Engineer: The target is a gamma-glutamylcyclotransferase from Flavobacteriaceae, possibly one domain of it, and the binder is a nanobody.

Target sequence: MQYLFTYGTLQNHEIQNHVFGRRLHGSRDILEAFRFSSEKIMGRYLVVEETKNTSDQIEGVVYELQQNELAMADQYEGEAYKKIEVSLKSGKIAWVYTKA

Starting nanobody: QVQLVETGGGLVQAGGSLRLSCAASGNISDFHILGWYRQAPGKQRELVAAIFGISSTRYADSVQGRFTISRDNAKNAVYLQMNSLTPEDTAVYFCNAKSLDTDTFRSDYDYWGQGTQVTVSS

The predicted pose of the binder on its target:
């Protein structure tokens, strides 16, 4: 079992159906010590960057993924993002896509 | 309000090619899902090809390997290159652009063009 924290288009059910072949069920969570970058990918897509300040917070949704589904998310996010493992405010250990 | 206008339809012999274009009055980089749909007489509208997010694509099984969706943000346009056409590809082709709410990422706006007729003769 893997957790994925999302702050962008993967929260959309139509995109989830495209990427995973199913609708995901998630819960609200918070990524601490990150902020949205002022520079978006292609001028449109959100990306987060790590800070030194735990008061910097990103609200998002955490989903439980099967092992093979993480690779599907990697293919969707592409080379513009890299994946790191973090501890969320809830205490869940999750993957998050950040600037590559 | 965004307007989508399709061009490039017409009559073509089986085995031939067409390139459909969809010009948008708004900025296509504002949309999160861009697609081409088609509707043949007496049938429901069906997805042909779509771009999701940055570059992820999906094709209907019947067109996989023959059709290519693309976009050109500088020209503010979405394209459908259709190769190896068969009479079963005859339909009205519609451009579609969907935006997501930037806060919730739920579906927000869903815009459609008027359609362009593609007719493939045997």
């Amino acid at each position: 079992m893997q957790y994925l924290f999302t702050y962008g288009t993967l929260q959309n059910h139509e995109i989830q159906n495209h990427v995973f072949g199913r609708r995901l069920h998630g819960s609200r969570d918070i990524l601490e010590a990150f902020r949205f970058s002022s520079e978006k990918i292609m001028g449109r897509y959100l990306v987060v960057e790590e800070t030194k300040n735990t008061s910097d917070q990103i609200e998002g949704v955490v989903y439980e993924l099967q092992q093979n589904e993480l690779a599907m998310a990697d293919q969707y996010e592409g080379e513009a993002y890299k994946k790191i493992e973090v501890s969320l405010k809830s205490g869940k250990i999750a993957w998050v896509y950040t600037k590559a | 309000q965004v307007q989508l206008v399709e061009t490039g339809g017409g009559l073509v012999q089986a085995g031939g090619s067409l390139r459909l274009s969809c010009a948008a009055s708004g900025n296509i980089s504002d949309f999160h899902i861009l697609g081409w749909y088609r509707q043949a007489p007496g049938k429901q509208r069906e997805l042909v090809a779509a771009i999701f997010g940055i570059s992820s694509t999906r094709y209907a099984d019947s067109v996989q390997g023959r059709f290519t969706i693309s976009r050109d943000n500088a020209k503010n346009a979405v394209y459908l290159q259709m190769n190896s056409l068969t009479p079963e590809d005859t339909a009205v082709y519609f451009c579609n652009a969907k935006s997501l709410d930037t806060d919730t990422f739920r579906s927000d706006y869903d815009y459609w063009g008027q359609g362009t007729q593609v007719t493939v003769s045997s």

Where do they meet?

Analyst: Every structure and outcome here is computed, not measured. The site includes the target's stretch from Tyr7 to Val19, a loop carrying Ile41, Met42, Arg44, Tyr45 and Leu46, and a patch around Gln75, Tyr76 and Tyr81. Numbering is sequential along each chain, with no antibody scheme.

Engineer: Take p.Phe31Arg + p.Ile54Arg + p.Ser107Gly. The binder's Ile54, in CDR2, rests against target Ile41, Met42 and Tyr45, while its Phe31 grazes Tyr45 and its Ser107 grazes Asn12. Tell me what this does to predicted affinity.

Analyst: Lowers it greatly, and no reliable pose emerges. Putting a charge into the hydrophobic patch around position 54 is a plausible cause, but the three edits cannot be separated.

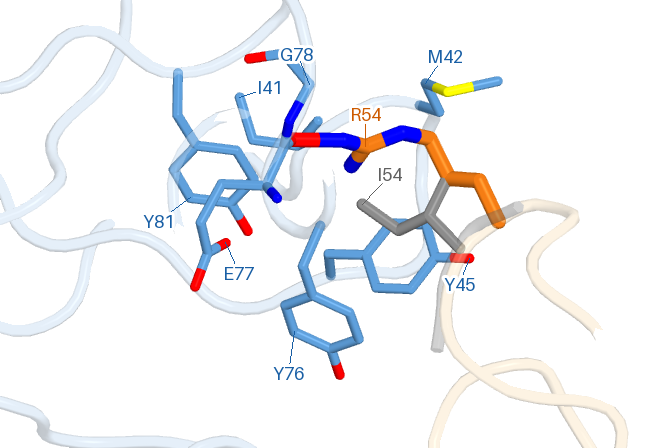
The p.Ile54Arg edit near target Ile41, Met42 and Tyr45, with the old side chain gray, the new one orange and target residues blue. In every panel, a dashed line is a polar contact in that particular model; the text goes by what most predictions agree on, which may be fewer bonds.

Engineer: In CDR1, Ser29 only brushes target Arg44. Tell me plainly whether p.Ser29Thr helps or harms predicted binding.

Analyst: Neither, really. Threonine makes the same marginal contact, so its extra methyl probably has little to engage. The starting design remains the running best.

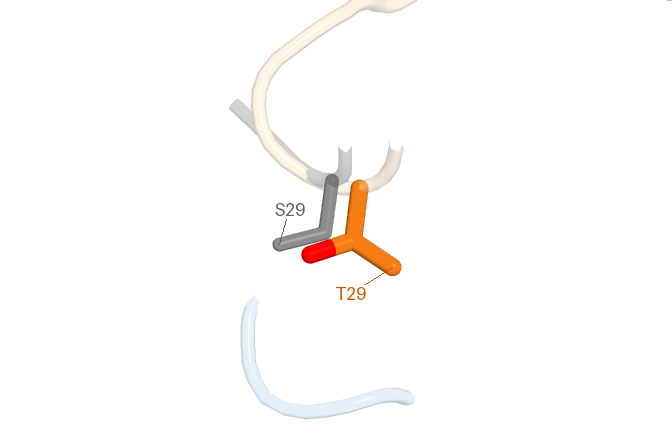
The p.Ser29Thr edit, with no target residue close enough to draw.

Engineer: Phe105 in CDR3 lies against target Tyr7, Gly8, Thr9 and Gln11, with a backbone hydrogen bond to Asn12. Is p.Phe105Pro expected to be affinity-enhancing or affinity-reducing?

Analyst: Expected to be strongly reducing. The binder cannot be placed with confidence. Proline has neither a broad aromatic face nor a backbone NH, and it restricts the loop, any of which could matter.

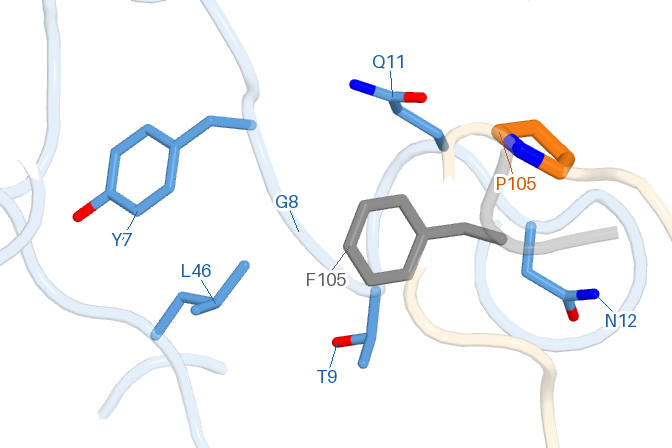
The p.Phe105Pro edit, overlaid on the earlier pose, near target Tyr7, Gly8, Thr9 and Asn12.

Engineer: Would p.His32Leu + p.Thr102Ala + p.Phe105Asn help or hurt the interaction? Besides that same phenylalanine, it replaces binder His32, which skims target Thr9, Arg44 and Tyr45, and binder Thr102, which skims Arg44.

Analyst: Hurt badly, the prediction says. Leu32 meets Thr9, Ala102 has no stable contact, and Asn105 keeps only Gly8 and Thr9. Some packing appears elsewhere, but binder Ser56 loses target His18 and Tyr76, and binder Lys98 loses its salt bridge to Glu14. The missing aromatic ring may contribute, though it is not isolated.

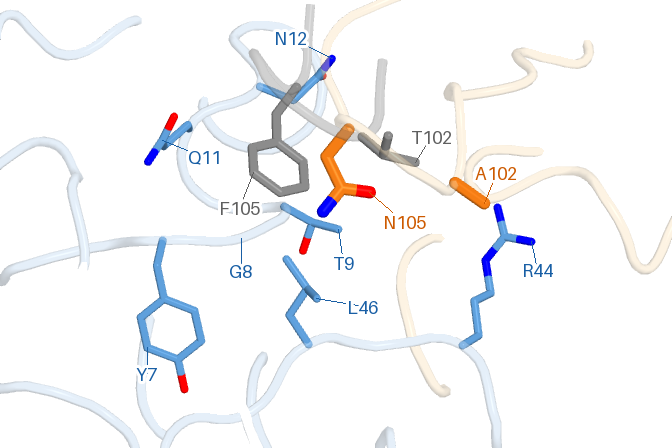
The p.Phe105Asn and p.Thr102Ala edits near target Gly8, Thr9, Asn12 and Arg44.

Engineer: Phe52 in CDR2 leans on target His18. What does p.Phe52Arg do to predicted affinity?

Analyst: Lowers it sharply, leaving no dependable pose. A long, charged side chain probably fits poorly beside His18 and its largely hydrophobic neighbours.

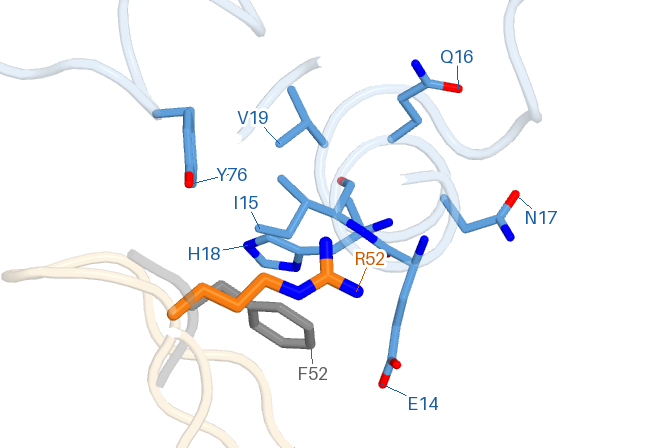
The p.Phe52Arg edit, overlaid on the earlier pose, near target Ile15, His18, Val19 and Tyr76.

Engineer: Binder Phe52 touches His18, Gly53 makes a backbone hydrogen bond to target Tyr45, and Leu100 sits against target Thr9 and Asn12. Does p.Phe52Gln + p.Gly53Glu + p.Leu100Asn help or harm?

Analyst: Harms predicted binding severely, with no convincing pose. Two hydrophobic contacts turn polar and a glycine gains a charged side chain, so several causes are possible.

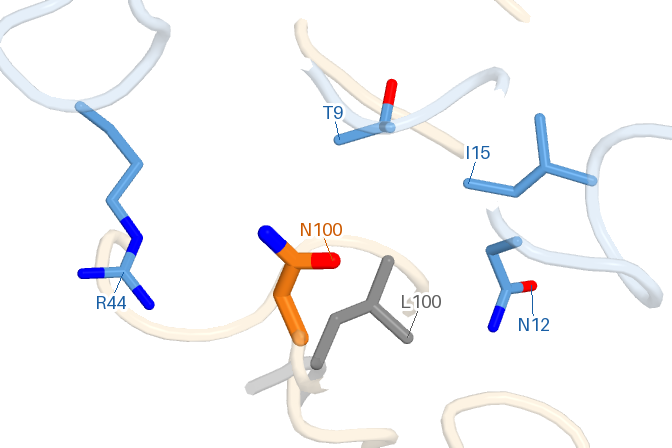
The p.Leu100Asn edit, overlaid on the earlier pose, near target Thr9, Asn12 and Ile15.

Engineer: Is p.Phe52Ile, replacing the ring against target His18 with an aliphatic group, expected to enhance or reduce affinity?

Analyst: Expected to reduce it. Ile52 reaches both His18 and Tyr76, and CDR1 gains contacts, but binder Gly53 and Ser56 lose their hydrogen bonds to target Tyr45 and His18. Branching next to the backbone may unsettle CDR2.

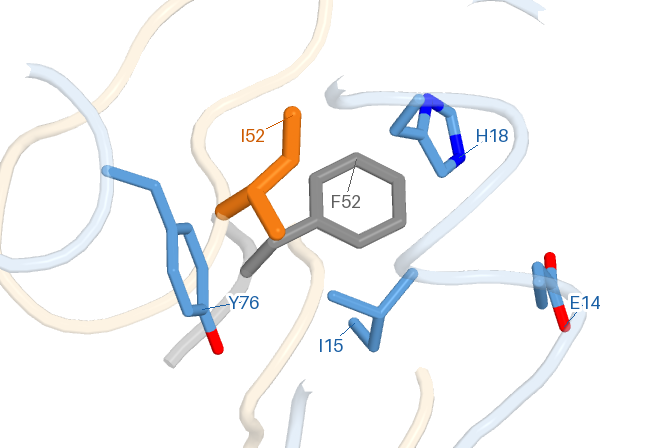
The p.Phe52Ile edit near target Ile15, His18 and Tyr76.

Engineer: Binder Ser56 hydrogen-bonds to target His18 and touches Tyr76, binder Arg58 grazes His18, and Leu100 in CDR3 covers Thr9 and Asn12. Would p.Ser56Asp + p.Arg58Lys + p.Leu100Ile help or hurt?

Analyst: Help, by prediction, and this variant becomes the running best. Asp56 keeps serine's contacts, Lys58 settles against His18, and Ile100 adds target Ile15. Binder Asp30 also gains a salt bridge to Arg44, and Ser107 a hydrogen bond to Asn12. Fuller packing may contribute, but no single edit can take the credit.

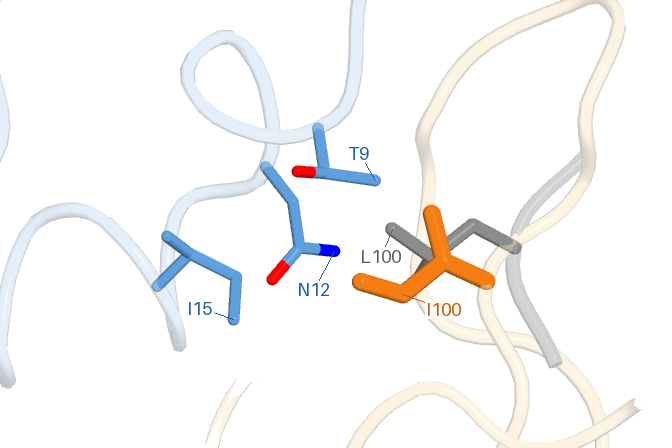
The p.Leu100Ile edit near target Thr9, Asn12 and Ile15.

Engineer: With those edits carried forward, Ile33 in CDR1 presses on target Glu14 and Ile15. Tell me what p.Ile33Leu does to predicted affinity.

Analyst: Lowers it greatly, and the pose becomes uncertain. The two side chains match in size and are both hydrophobic, which suggests that isoleucine's shape matters here.

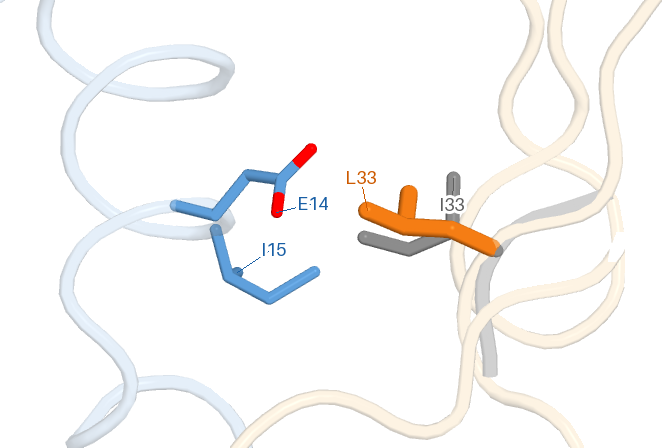
The p.Ile33Leu edit, overlaid on the earlier pose, beside target Glu14 and Ile15.

Engineer: Asn27 in CDR1 has no lasting contact with the target. Plainly, does p.Asn27Gln help or harm predicted binding?

Analyst: Neither, really. Glutamine finds no steady partner either, which likely explains the indifference. The edit is not kept.

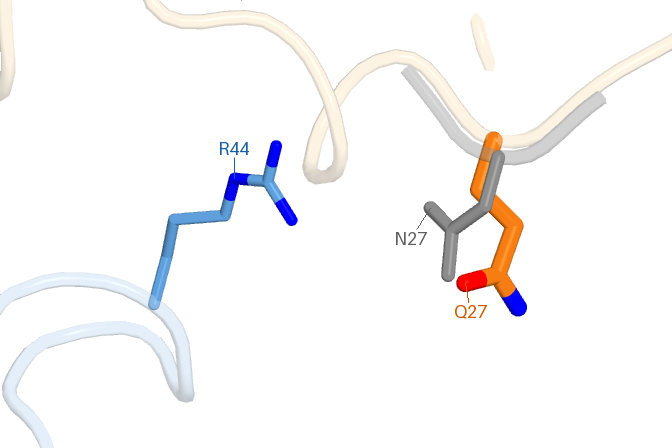
The p.Asn27Gln edit, shown with target Arg44.

Engineer: In the running best, binder Phe52 contacts target Ile15 and His18. Is p.Phe52Leu expected to be affinity-enhancing or affinity-reducing?

Analyst: Expected to be enhancing, and it joins the running best. Leu52 nestles against His18 and Tyr76. Binder Leu47 gains His18 and Phe105 gains Thr9, although His32 leaves Thr9, and His18 loses its hydrogen bond with Asp56 and its packing with Lys58. Isoleucine reaches the same two residues yet fares worse, so leucine's more distant branch point may fit better, though the two edits enter different backgrounds.

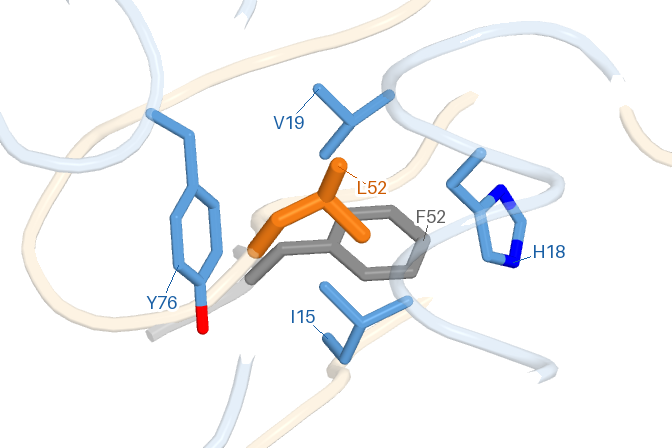
The p.Phe52Leu edit near target Ile15, His18, Val19 and Tyr76.

Engineer: Binder Ser29 now has a backbone hydrogen bond to Arg44, Leu52 touches His18 and Tyr76, and Asp56 hydrogen-bonds to target Gln75 while lying against it and Tyr76. Would p.Ser29Lys + p.Leu52Pro + p.Asp56Glu help or hurt?

Analyst: Hurt, and the predicted loss is large. Lys29 keeps the backbone bond, but Pro52 retains only His18, and Glu56 only packing with Gln75. Phe105 also loses Thr9. Both CDR2 positions letting go of Tyr76 could explain it, without singling out either edit.

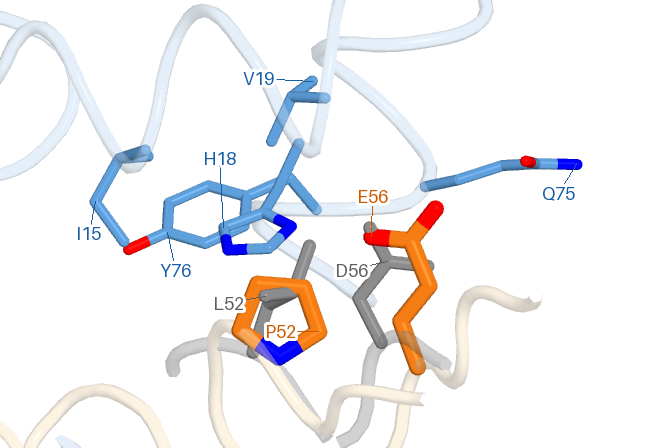
The p.Asp56Glu and p.Leu52Pro edits near target His18, Gln75 and Tyr76.

Engineer: What does p.Leu52Asn alone, at that contact with target His18 and Tyr76, do to predicted affinity?

Analyst: Lowers it steeply, with no trustworthy pose. Asparagine resembles leucine in outline but is polar, so this spot probably needs hydrophobicity as well as shape.

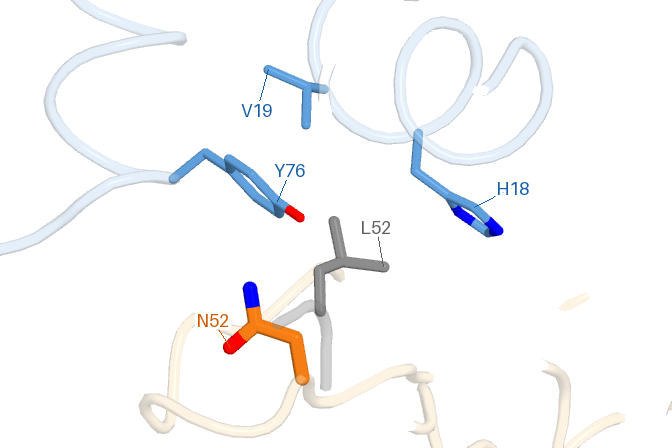
The p.Leu52Asn edit, overlaid on the earlier pose, near target His18, Val19 and Tyr76.

Engineer: Binder Ile100 rests on target Thr9, Asn12 and Ile15. Tell me plainly whether p.Ile100Arg helps or harms.

Analyst: Harms predicted binding greatly. Arg100 merely brushes Asn12, and the binder shifts. Its His32 trades Tyr45 for Thr9 and Asn12, while Ser29 and Leu47 lose their contacts with Arg44 and His18. Arginine seems too long and polar for this space.

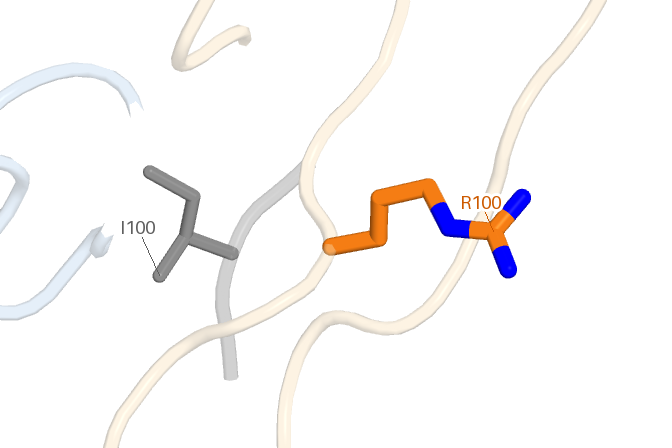
The p.Ile100Arg edit, with the old binder overlaid on the new pose and no target residue close enough to draw.

Engineer: His32 in CDR1 lies against target Tyr45 in the running best. Is p.His32Asp expected to enhance or reduce affinity?

Analyst: Expected to enhance it, making this the running best. Asp32 forms a salt bridge with target Arg44 and a hydrogen bond to Tyr45. Binder Ile54 gains target Tyr81, and Ile100 gains a backbone hydrogen bond to Arg44 as Ser29 loses its own. A carboxylate likely suits this loop because it can pair with a positive charge and accept a hydrogen bond at once.

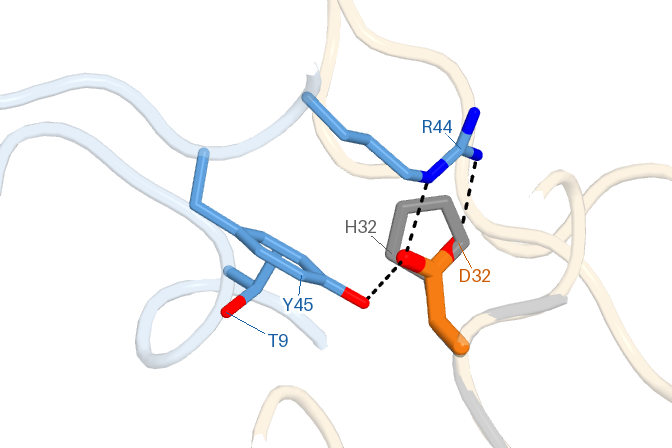
The p.His32Asp edit near target Thr9, Arg44 and Tyr45.

Engineer: Binder Phe31 skims Tyr45, and Gly53 skims Tyr45 and Tyr76. Phe105 covers target Tyr7, Gly8, Gln11 and Leu46, with its backbone bond to Asn12. Would p.Phe31Asn + p.Gly53Pro + p.Phe105Trp help or hurt?

Analyst: Hurt the modelled interaction badly. All three new residues touch Thr9, Pro53 also meets Ile15 and Tyr76, and Trp105 gives up Tyr7. Binder Asp32 loses both its salt bridge and its hydrogen bond, while Asp30 pairs with Arg44 instead. The added packing apparently cannot offset that rearrangement, and which edit causes it is unclear.

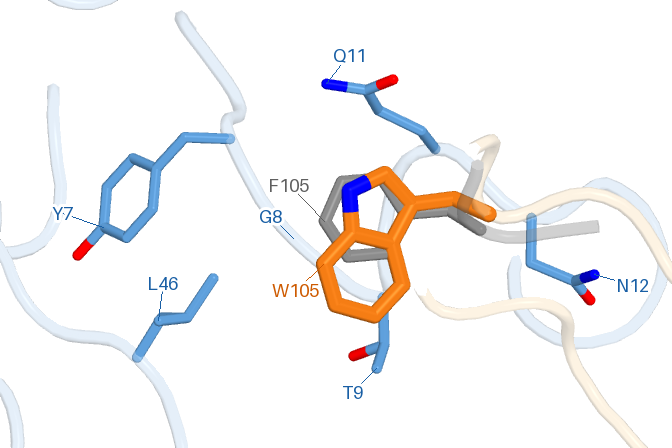
The p.Phe105Trp edit near target Tyr7, Gly8, Gln11 and Leu46.

Engineer: Binder Ser29 is back to grazing target Arg44. Tell me what p.Ser29Ala does to predicted affinity.

Analyst: Leaves it about unchanged, so serine stays. Alanine grazes Arg44 too, suggesting the hydroxyl adds little. Binder Ile54 loses Tyr81 at no evident cost.

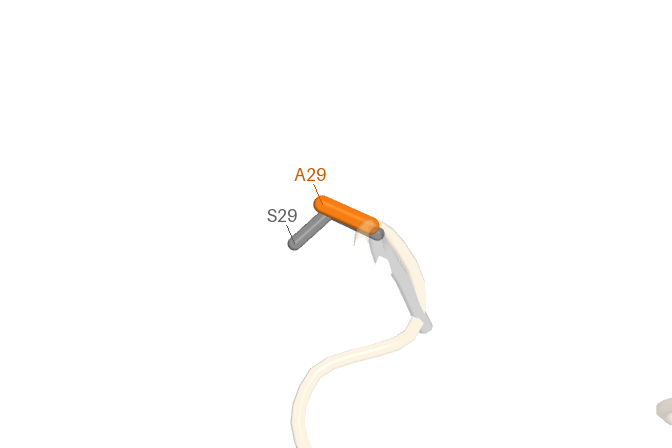
The p.Ser29Ala edit, with no target residue near enough to show.

Engineer: Binder Asp32 holds the salt bridge to target Arg44 and the hydrogen bond to Tyr45. Does p.Asp32Ser help or harm?

Analyst: Harms predicted binding severely. Ser32 makes only glancing contact with Thr9, Ile15, Arg44 and Tyr45. Serine is shorter and uncharged, which supports the inference that the carboxylate does the work.

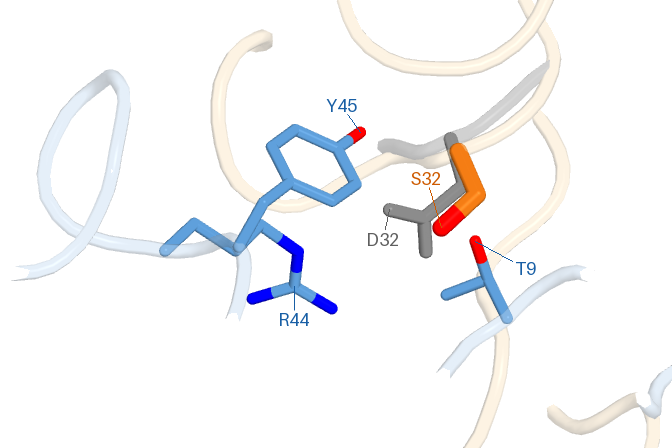
The p.Asp32Ser edit near target Thr9, Arg44 and Tyr45.

Engineer: Which design is best overall?

Analyst: The one carrying p.His32Asp + p.Phe52Leu + p.Ser56Asp + p.Arg58Lys + p.Leu100Ile. It is predicted to bind far better than the start, with a confidently modelled interface.

Its sequence: QVQLVETGGGLVQAGGSLRLSCAASGNISDFDILGWYRQAPGKQRELVAAILGISDTKYADSVQGRFTISRDNAKNAVYLQMNSLTPEDTAVYFCNAKSIDTDTFRSDYDYWGQGTQVTVSS

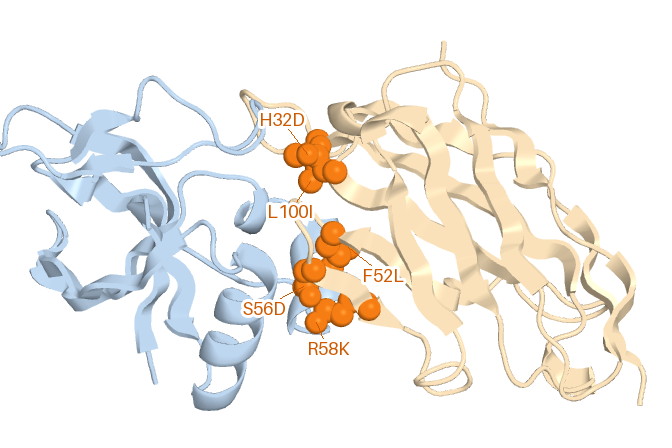
The final complex, with the target pale blue, the binder pale orange and side chains that differ from the start as orange spheres.

Engineer: What does this target want from a binder?

Analyst: The predictions favor an aspartate at binder position 32, facing target Arg44 and Tyr45, along with closely fitted hydrophobic side chains. These are Ile33 against Glu14 and Ile15, Leu52 against His18 and Tyr76, Ile54 on the Ile41 and Met42 patch, Ile100 against Thr9, Asn12 and Ile15, and Phe105 over Tyr7 and Gly8. Binder Asp56, Lys98 and Ser107 add polar links to target Gln75, Glu14 and Asn12, though no variant isolates their value.

They disfavor charged or polar replacements at binder positions 52 and 100, proline at 105 and serine at 32. Even swapping leucine and isoleucine calls for care, whereas modest edits at the peripheral positions 27 and 29 make little predicted difference.